Designing a minibinder against a Bacteroidales glycosyltransferase domain protein

The target was an alpha 1,4-glycosyltransferase domain-containing protein from Bacteroidales.

Target sequence: MIPKVVHYCWFGRNPLPALAVKCIKSWQKYLPDYEIREWNEDNFDVNIIPYTQEAYRAKKYAFVSDYARFWILYKYGGLYFDTDVEIIKPIDDIIARGSFMGCQIDIYTTDGLPAVNPGLGLGAVVGLGFYREMLELYARIHFLNSDGNLNLKTVVHYTTEQLCEHGLGKQDGIQQIADIWIYAKEYFCPLDVFLQMNMTVNSRTIHHFSASWLPWHKQFIKKLKRRLGYSFSTKFRHFLVKYGFLKK

Starting minibinder: MEEYTEEEFDRDLSALASVASKIAASESGSGSGSVLSPEELAATKRREDELFFKIIRRYFDTLEQNR

Predicted structure:
């Protein structure tokens, strides 16, 4: 049974931005009988392992959250969302089915393997074995490399790789891996990084990709569209559809 | 994993545009001297797919790294 609590992380001692407040309000709306619990420096030990300590000192707070969410859910169970995830439809059936994660990209490799992103939303029973494996993995790595550079390998990579050790395959719907239901992109991530909304009847949350709103990332998209032109933009869209970044 | 720089992104976009132009020219039949063989066209299309994959994956990595 997944406990009736929604956890979120907010490290760095900054005020919650307007998007985060909106997203948290959506959780209250769709999960009115759930406790919502913030984790921050007051109730989570950012020095618990070298990785989180180093990430915190580097002011890379999202990487602290990447570990903290697994620790929190392993210990307490419940739900977890990144603060840029908005609930737009009921998720009670998903919660009732059991522990879950979602894909941000249904086809991420040439072998057809998805990219599983824990930040889109998690549900877990207490003491889930896969979560212990992720905690042990992070305990063996550093955020600060021996050469002084940052280890920027993402939780998406670590999570997907570990799920592959349990037989994660092509995303052609919902699959169960290591007692976790892995949902296709359409459920938790219908807004793509290019801000195209691909809603289906199955869509339950929107991941807003808050980092894509920064001026640097907007210039990235502008250059992509400009260099490719209209006919290349059409071909780029066909590529995105072909590889599951967009639904037809 | 190293940072996906603006310089590398610009290089990858230029390469993608070049590959896409070669494919378009070959499929339109313009100038038989510039037309790719069936095998060359297939290899060029694989290169196009590889560049699309790289650009998209590295952009997603960048978004995660800058949360």
């Amino acid at each position: 049974m997944i406990p009736k609590v929604v956890h979120y992380c907010w490290f760095g001692r900054n005020p919650l931005p307007a998007l985060a407040v909106k997203c948290i309000k959506s959780w209250q709306k769709y999960l009115p009988d759930y406790e919502i619990r913030e984790w921050n420096e007051d109730n989570f030990d950012v020095n618990i392992i070298p990785y989180t300590q180093e990430a915190y000192r580097a002011k890379k707070y999202a990487f602290v959250s990447d570990y903290a969410r697994f620790w929190i859910l392993y210990k307490y169970g419940g739900l977890y969302f990144d603060t840029d995830v908005e609930i737009i439809k009921p998720i009670d059936d998903i919660i009732a089915r059991g522990s879950f994660m979602g894909c941000q990209i249904d086809i991420y490799t040439t072998d057809g393997l998805p990219a599983v992103n824990p930040g889109l939303g998690l549900g877990a029973v207490v003491g889930l074995g896969f979560y212990r494996e992720m905690l042990e993995l992070y305990a063996r790595i550093h955020f600060l490399n021996s050469d002084g550079n940052l280890n920027l390998k993402t939780v998406v990579h670590y999570t997907t790789e570990q799920l592959c050790e349990h037989g994660l395959g092509k995303q052609d719907g919902i699959q169960q891996i290591a007692d976790i239901w892995i949902y296709a992109k359409e459920y938790f991530c219908p807004l793509d990084v290019f801000l195209q909304m691909n809603m289906t009847v199955n869509s339950r949350t929107i991941h807003h990709f808050s980092a894509s709103w920064l001026p640097w990332h907007k210039q990235f998209i502008k250059k992509l569209k400009r260099r490719l032109g209209y006919s290349f933009s059409t071909k780029f869209r066909h590529f995105l559809v072909k590889y599951g970044f967009l639904k037809k | 994993m190293e940072e996906y720089t603006e310089e590398e992104f610009d290089r990858d976009l230029s390469a993608l545009a070049s590959v896409a132009s070669k494919i378009a020219a070959s499929e339109s039949g313009s100038g038989s001297g510039s037309v790719l063989s069936p095998e060359e066209l297939a290899a060029t299309k694989r290169r196009e797919d590889e560049l699309f994959f790289k650009i998209i994956r590295r952009y997603f990595d960048t978004l995660e790294q800058n949360r």

Every structure and outcome here reflects a computer prediction of the interface, not a laboratory measurement.

Step 1. For binding to the target, S14→D, F52→M and Y59→L were together predicted to be beneficial. In the binder's first helix, D14 turned a hydrogen bond with target R227 into a salt bridge. In the second helix, M52 kept target F236 and F239 and added F232, while L59 kept target V193, H217 and F220 and added W216. Charge pairing and a better hydrophobic fit may both have helped. This variant became the parent sequence, the base for further substitutions.

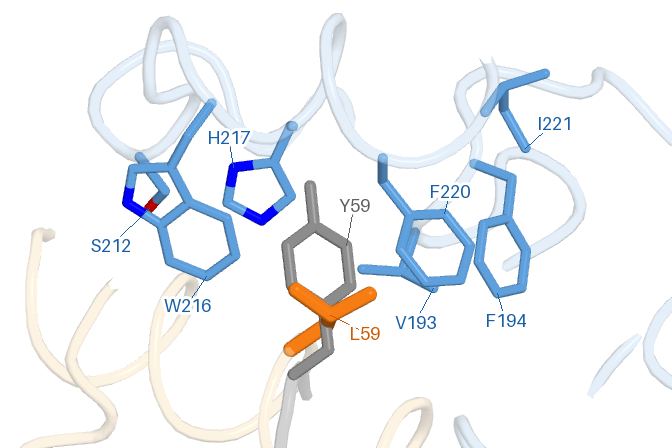
Y59→L near target V193, W216, H217 and F220, with the old side chain gray, the new one orange and target residues blue. Here and below, any dashes link polar atoms that lie close in one sampled model; some don't hold up in repeat predictions, and the text doesn't count them.

Step 2. With I23→L, L63→V and R67→L, predicted affinity was far lower than for the parent sequence, and no reliable bound structure emerged. I23, in the first helix, had only grazed the target. L63, in the second, had nestled against target V193, F209, W213 and H217, and the terminal R67 had paired with target D66. A shorter side chain at 63 and the lost charge were plausible causes. All three were discarded.

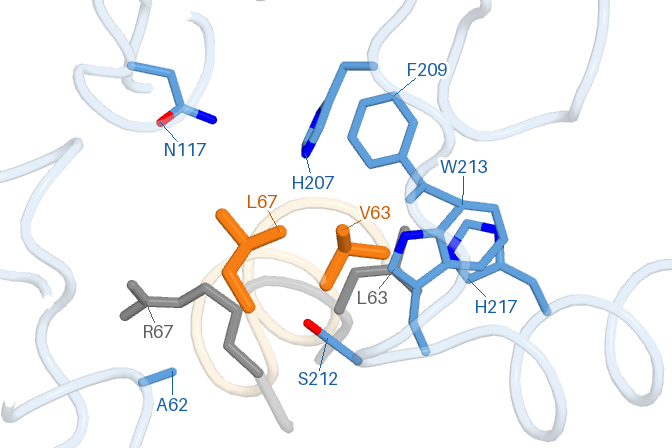
L63→V and R67→L near target A62, F209, W213 and H217.

Step 3. Relative to the parent sequence, E3→R, A17→V and F53→R did not appreciably alter the modelled association. R3, in the opening loop, settled against target L152. V17 kept target R227 but lost L228, and R53 kept target Y243 but lost T109 and F239. Either these contacts mattered little or gains offset losses. The parent sequence stayed.

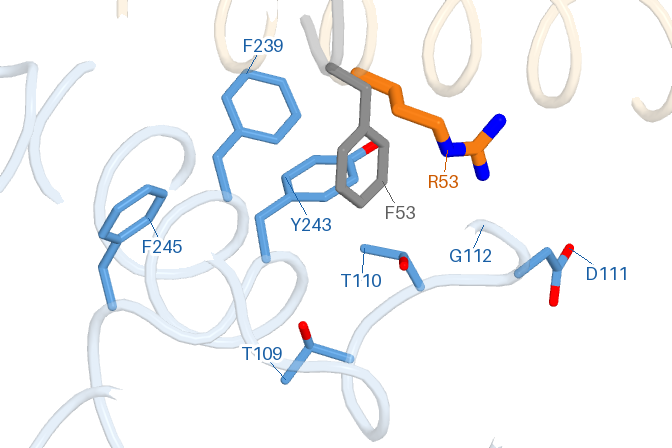
F53→R near target T109, F239 and Y243.

Step 4. In terms of predicted binding, L16→A, E48→L and F60→I were a step backward. A16 no longer reached from the first helix to target L228 and F232. In the second helix, L48 gave up the salt bridge to target K235, and I60 kept target I105 and V193 but lost Q104, F209 and F245. Each substitution removed something, so any could have contributed, and none was kept.

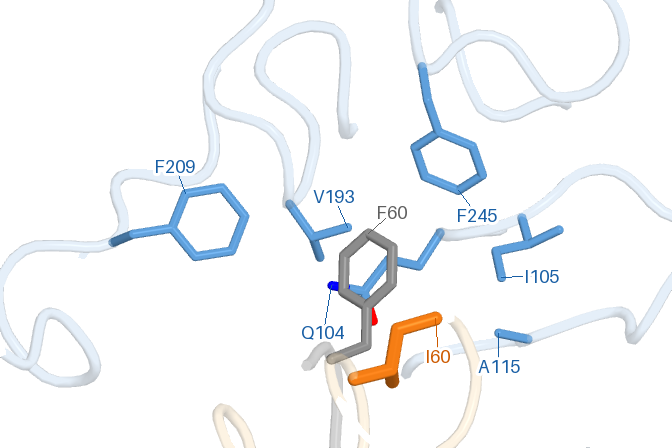
F60→I near target Q104, I105, V193, F209 and F245.

Step 5. F53→L with L63→M, both in the second helix, was computed to be detrimental to binding. L53 retained target F239 and Y243 but lost T109. M63 kept most of leucine's neighbors but lost the packing and backbone hydrogen bond with target S212. Flexible methionine may have fitted less well than branched leucine, though its effect was not isolated. The pair was dropped.

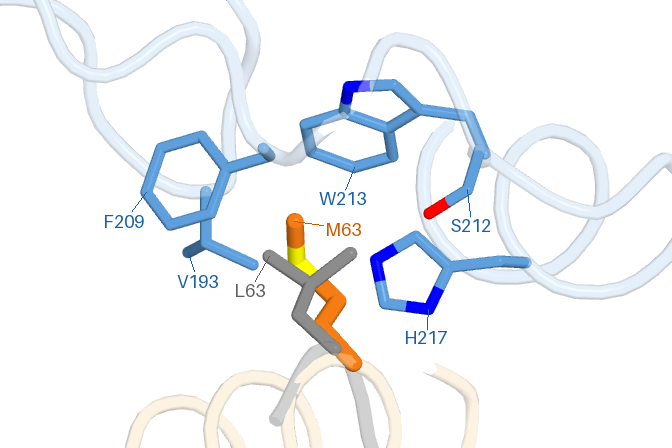
L63→M near target V193, F209, S212, W213 and H217.

Step 6. The M1→L, E6→R variant had a predicted affinity similar to that of the parent sequence. At the N-terminus, L1 lay against target L152, K153 and H157, just as methionine had. In the first helix, R6 replaced a salt bridge to target K223 with a like-charge approach, but hydrogen-bonded to target Q219 and rested on F220, perhaps in compensation. Neither substitution was carried forward.

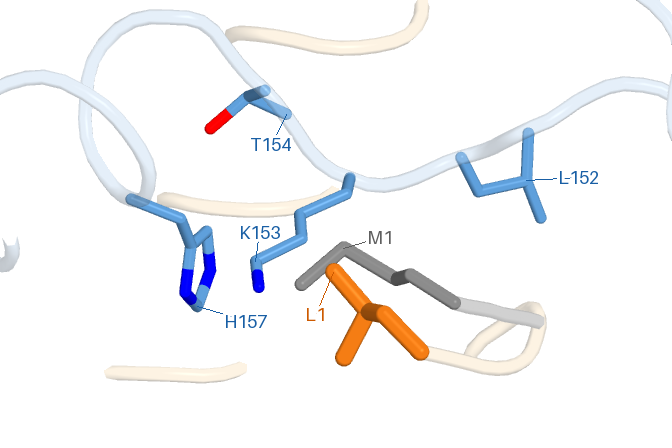
M1→L near target L152, K153 and H157.

Step 7. A20→F and D49→H left the predicted association about where it was. F20 reached from the first helix to target F232 and K235, where alanine had only brushed L228. H49, in the second helix, lost the salt bridge to target K242 but kept F239 and added Y243. The extra packing may have balanced the lost charge pair. The parent sequence was retained.

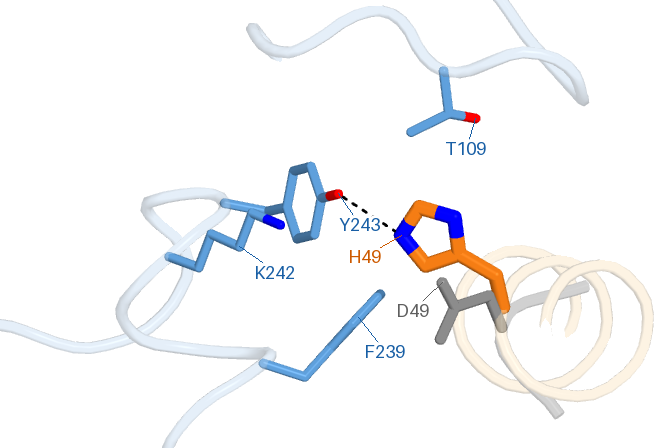
D49→H near target F239, K242 and Y243.

Step 8. For modelled binding, I56→F and Q65→I were a setback. In the second helix, F56 kept target F194, F239 and F245 and added I105, D192 and V193. I65 still touched target L152 but lacked the amide to hydrogen-bond with its backbone. The lost bond or crowding by the ring could have outweighed the wider contact. Both were set aside.

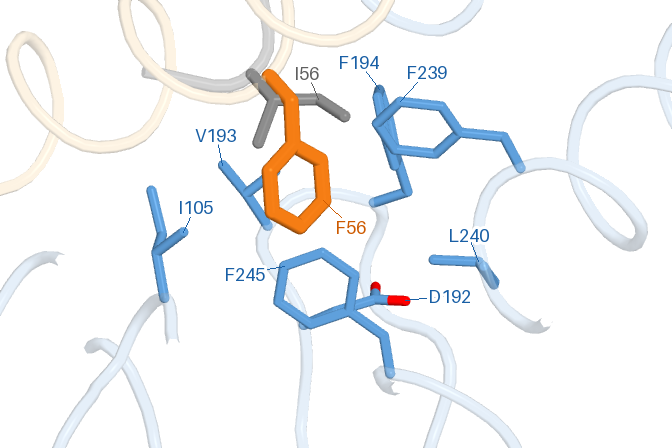
I56→F near target I105, V193, F194, F239 and F245.

Step 9. F9→I together with F60→W was predicted to benefit binding. I9, in the first helix, preserved the packing against target W216 and F220. W60 kept target Q104, I105, V193 and F209, and traded F245 for C189 and D192. The larger ring probably filled this site better, consistent with the loss when isoleucine was tried there, although neither change at 60 was made alone. This became the parent sequence.

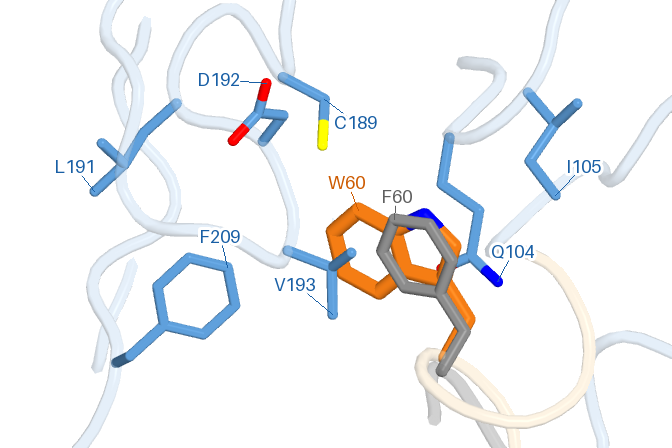
F60→W near target Q104, I105, C189, D192, V193 and F209.

Step 10. With M1→I and I56→T, computed affinity was higher than for the parent sequence. I1 had the same neighbors as methionine, while T56 touched target F194 as well as F245. Elsewhere, binder Y4 met target F220, binder E6 hydrogen-bonded to target W216, and binder W60 reached target H207. A smaller residue at 56 may have let the binder settle differently. Both substitutions were carried forward.

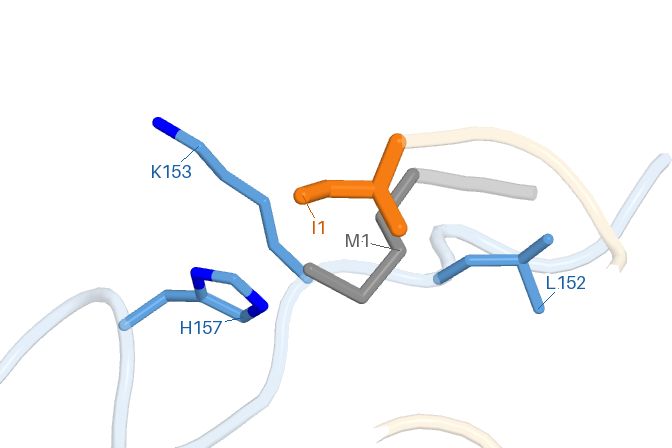
M1→I near target L152, K153 and H157.

Step 11. Relative to the new parent sequence, L16→Q and T56→D weakened the predicted association. Q16 shifted from target L228 to F232, and D56 left target F194 and F245 for F236. The recently gained contacts of binder Y4 and E6 also disappeared. A carboxylate among phenylalanines was probably costly, as it gives up water without finding a charged partner. Neither was kept.

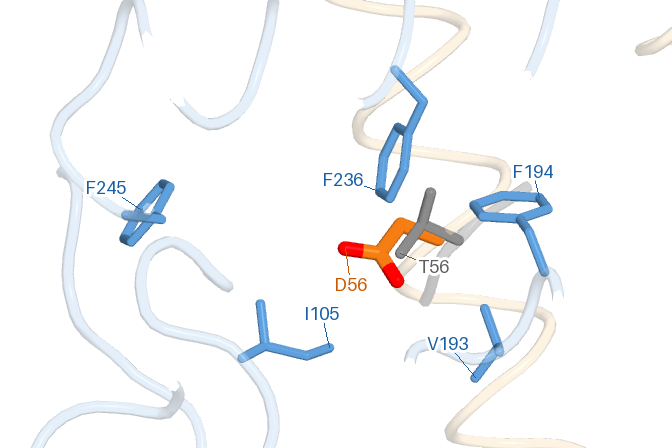
T56→D near target F194, F236 and F245.

Step 12. In terms of predicted binding, F53→L, D61→E and Q65→L, all in the second helix, fell short of the parent sequence. L53 exchanged target D111 for F239 while keeping Y243. The longer E61 hydrogen-bonded to target Y108 instead of H157. L65 gained packing with target T154 and a backbone hydrogen bond to K60, but lost the bond to the L152 backbone. As in step 8, that bond may have mattered. The variant was dropped.

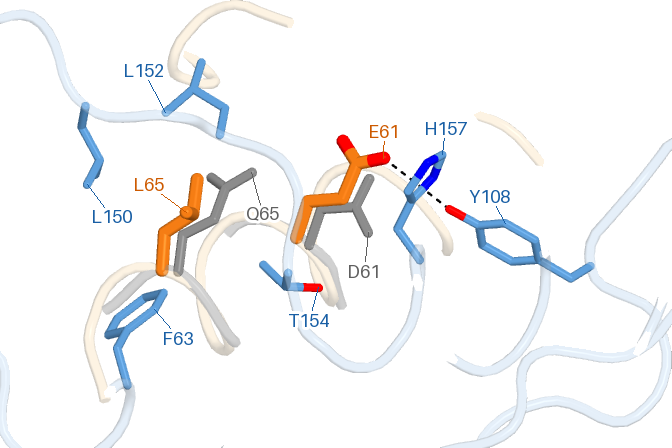
Q65→L and D61→E near target Y108, L152, T154 and H157.

Step 13. E2→K, F53→L and Q65→L were predicted to be strongly detrimental. Position 2, in the opening loop, only skimmed target L152 with either side chain. L53 made just glancing contacts, and L65 again lost the hydrogen bond to the target L152 backbone. Binder Y4 and E6 also lost their hold on target F220 and W216. The contacts did not clearly explain why this fell so much further than step 12. Nothing was carried forward.

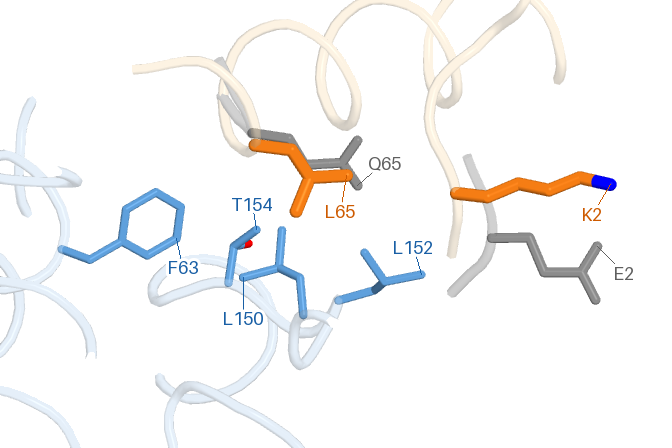
Q65→L and E2→K near target F63, L150, L152 and T154.

Step 14. The variant with E6→D, L13→Q and F53→L had higher modelled affinity than the parent sequence. In the first helix, Q13 kept leucine's packing against target K223, L224 and R227, and added hydrogen bonds to R227 and the backbones of F220 and L224. D6 lost its bonds to target W216 and K223, and L53 hardly engaged the target. Q13 was therefore the likeliest source of the gain, though it was not tested alone. All three entered the parent sequence.

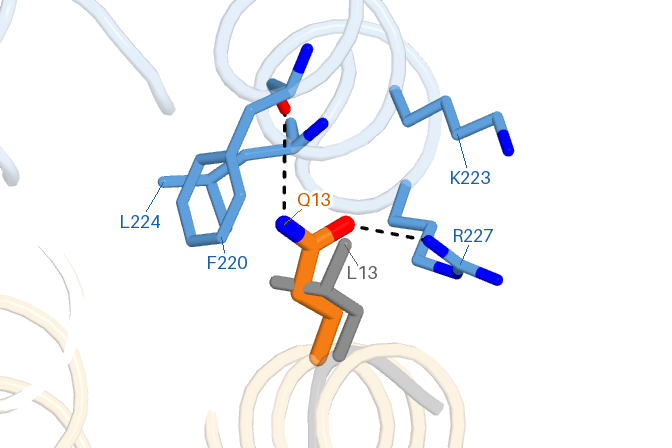
L13→Q near target F220, K223, L224 and R227.

Step 15. D49→M, M52→L and N66→V greatly weakened the predicted association, leaving no trustworthy complex. Along the second helix, D49 had bonded to target K242 and Y243, M52 had lain against target F236 and F239, and N66 had touched target W213. Replacing D49 had been tolerated in step 7, so the lost salt bridge seemed an incomplete explanation. Valine's poor fit to helices may have contributed. All were discarded.

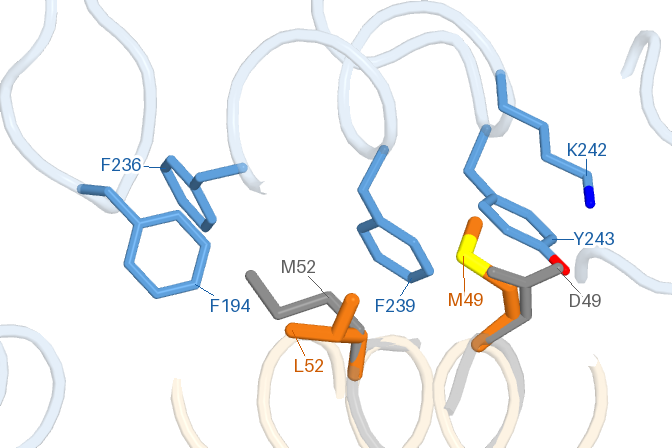
M52→L and D49→M, laid onto the earlier design's pose, near target F236, F239, K242 and Y243.

Step 16. For predicted binding, I1→P and I9→V were a step down from the parent sequence. P1 kept target L152 and K153 but lost H157, and V9 kept target F220 but lost W216. Both side chains apparently reached less far than isoleucine, so both isoleucines stayed.

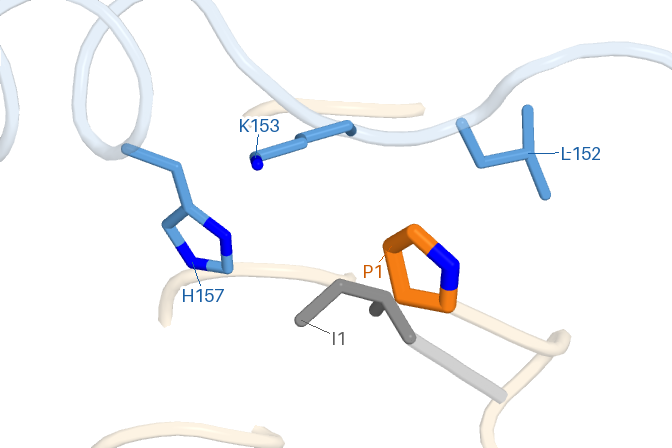
I1→P near target L152, K153 and H157.

Step 17. M52→D, L59→R and N66→K were computed to be severely detrimental, and the binder could not be placed with confidence. M52 had sat against target F236 and F239, L59 among target V193, F194, W216, H217 and F220, and N66 beside target W213. Putting charges into the largely hydrophobic sites at 52 and 59 was a likely cause. The parent sequence stood.

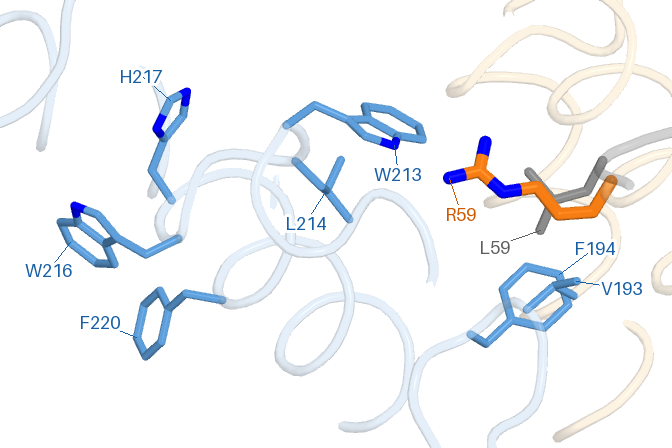
L59→R near target V193, F194, W216, H217 and F220.

Step 18. With E3→M and E64→K, predicted affinity was far lower, and no dependable binding arrangement was found. E3 had scarcely met target L152, and changing it had been tolerated in step 3. E64, late in the second helix, had hydrogen-bonded to target N117 and lain against T154 and V156. The charge reversal at 64 was thus the stronger suspect. Neither substitution was kept.

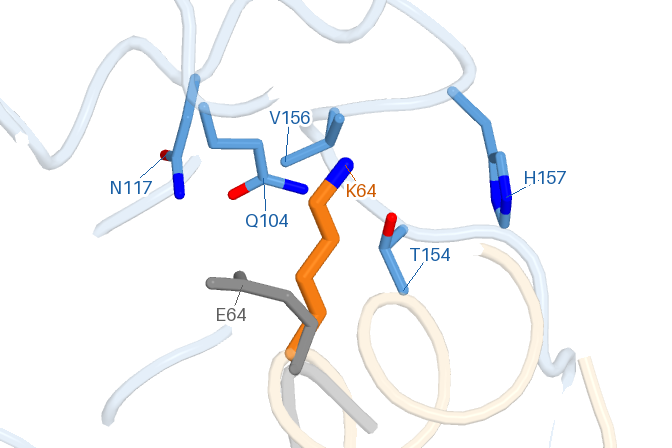
E64→K, laid onto the earlier design's pose, near target N117, T154 and V156.

The best design overall came from step 14, and it was predicted to bind far better than the start, with a confidently modelled interface. It carried M1→I, E6→D, F9→I, L13→Q, S14→D, F52→M, F53→L, I56→T, Y59→L and F60→W.

Final sequence: IEEYTDEEIDRDQDALASVASKIAASESGSGSGSVLSPEELAATKRREDELMLKITRRLWDTLEQNR

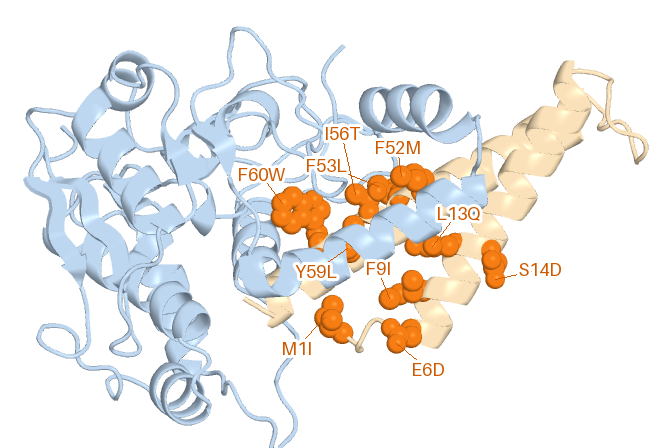
The whole final complex, with the target pale blue, the binder pale orange and side chains that differ from the start as orange spheres.

Because substitutions came in groups, the preferences at individual positions are inferences. The predictions favored a mostly hydrophobic face on the binder's second helix: methionine at 52 against target F236 and F239, a compact uncharged residue at 56 beside target F194 and F245, leucines at 59 and 63 near target W216 and H217, and tryptophan at 60 between target I105, V193 and F209. Isoleucines at binder positions 1 and 9 and leucine at 16 extended the packing.

Around that core, the predictions favored well-matched polar groups. Binder D10, Q13 and D14 gathered around target R227, and binder E48 and D49 paired with target K235 and K242. Binder D61, E64 and Q65 hydrogen-bonded to target H157, N117 and the L152 backbone, respectively, and binder R67 paired with target D66. Binder positions 6 and 53 appeared more forgiving.

The predictions argued against charges at binder positions 52, 56 and 59, smaller side chains at 16, 60 and 63, shortening isoleucine 9, lysine at 64, and hydrophobic replacements for Q65.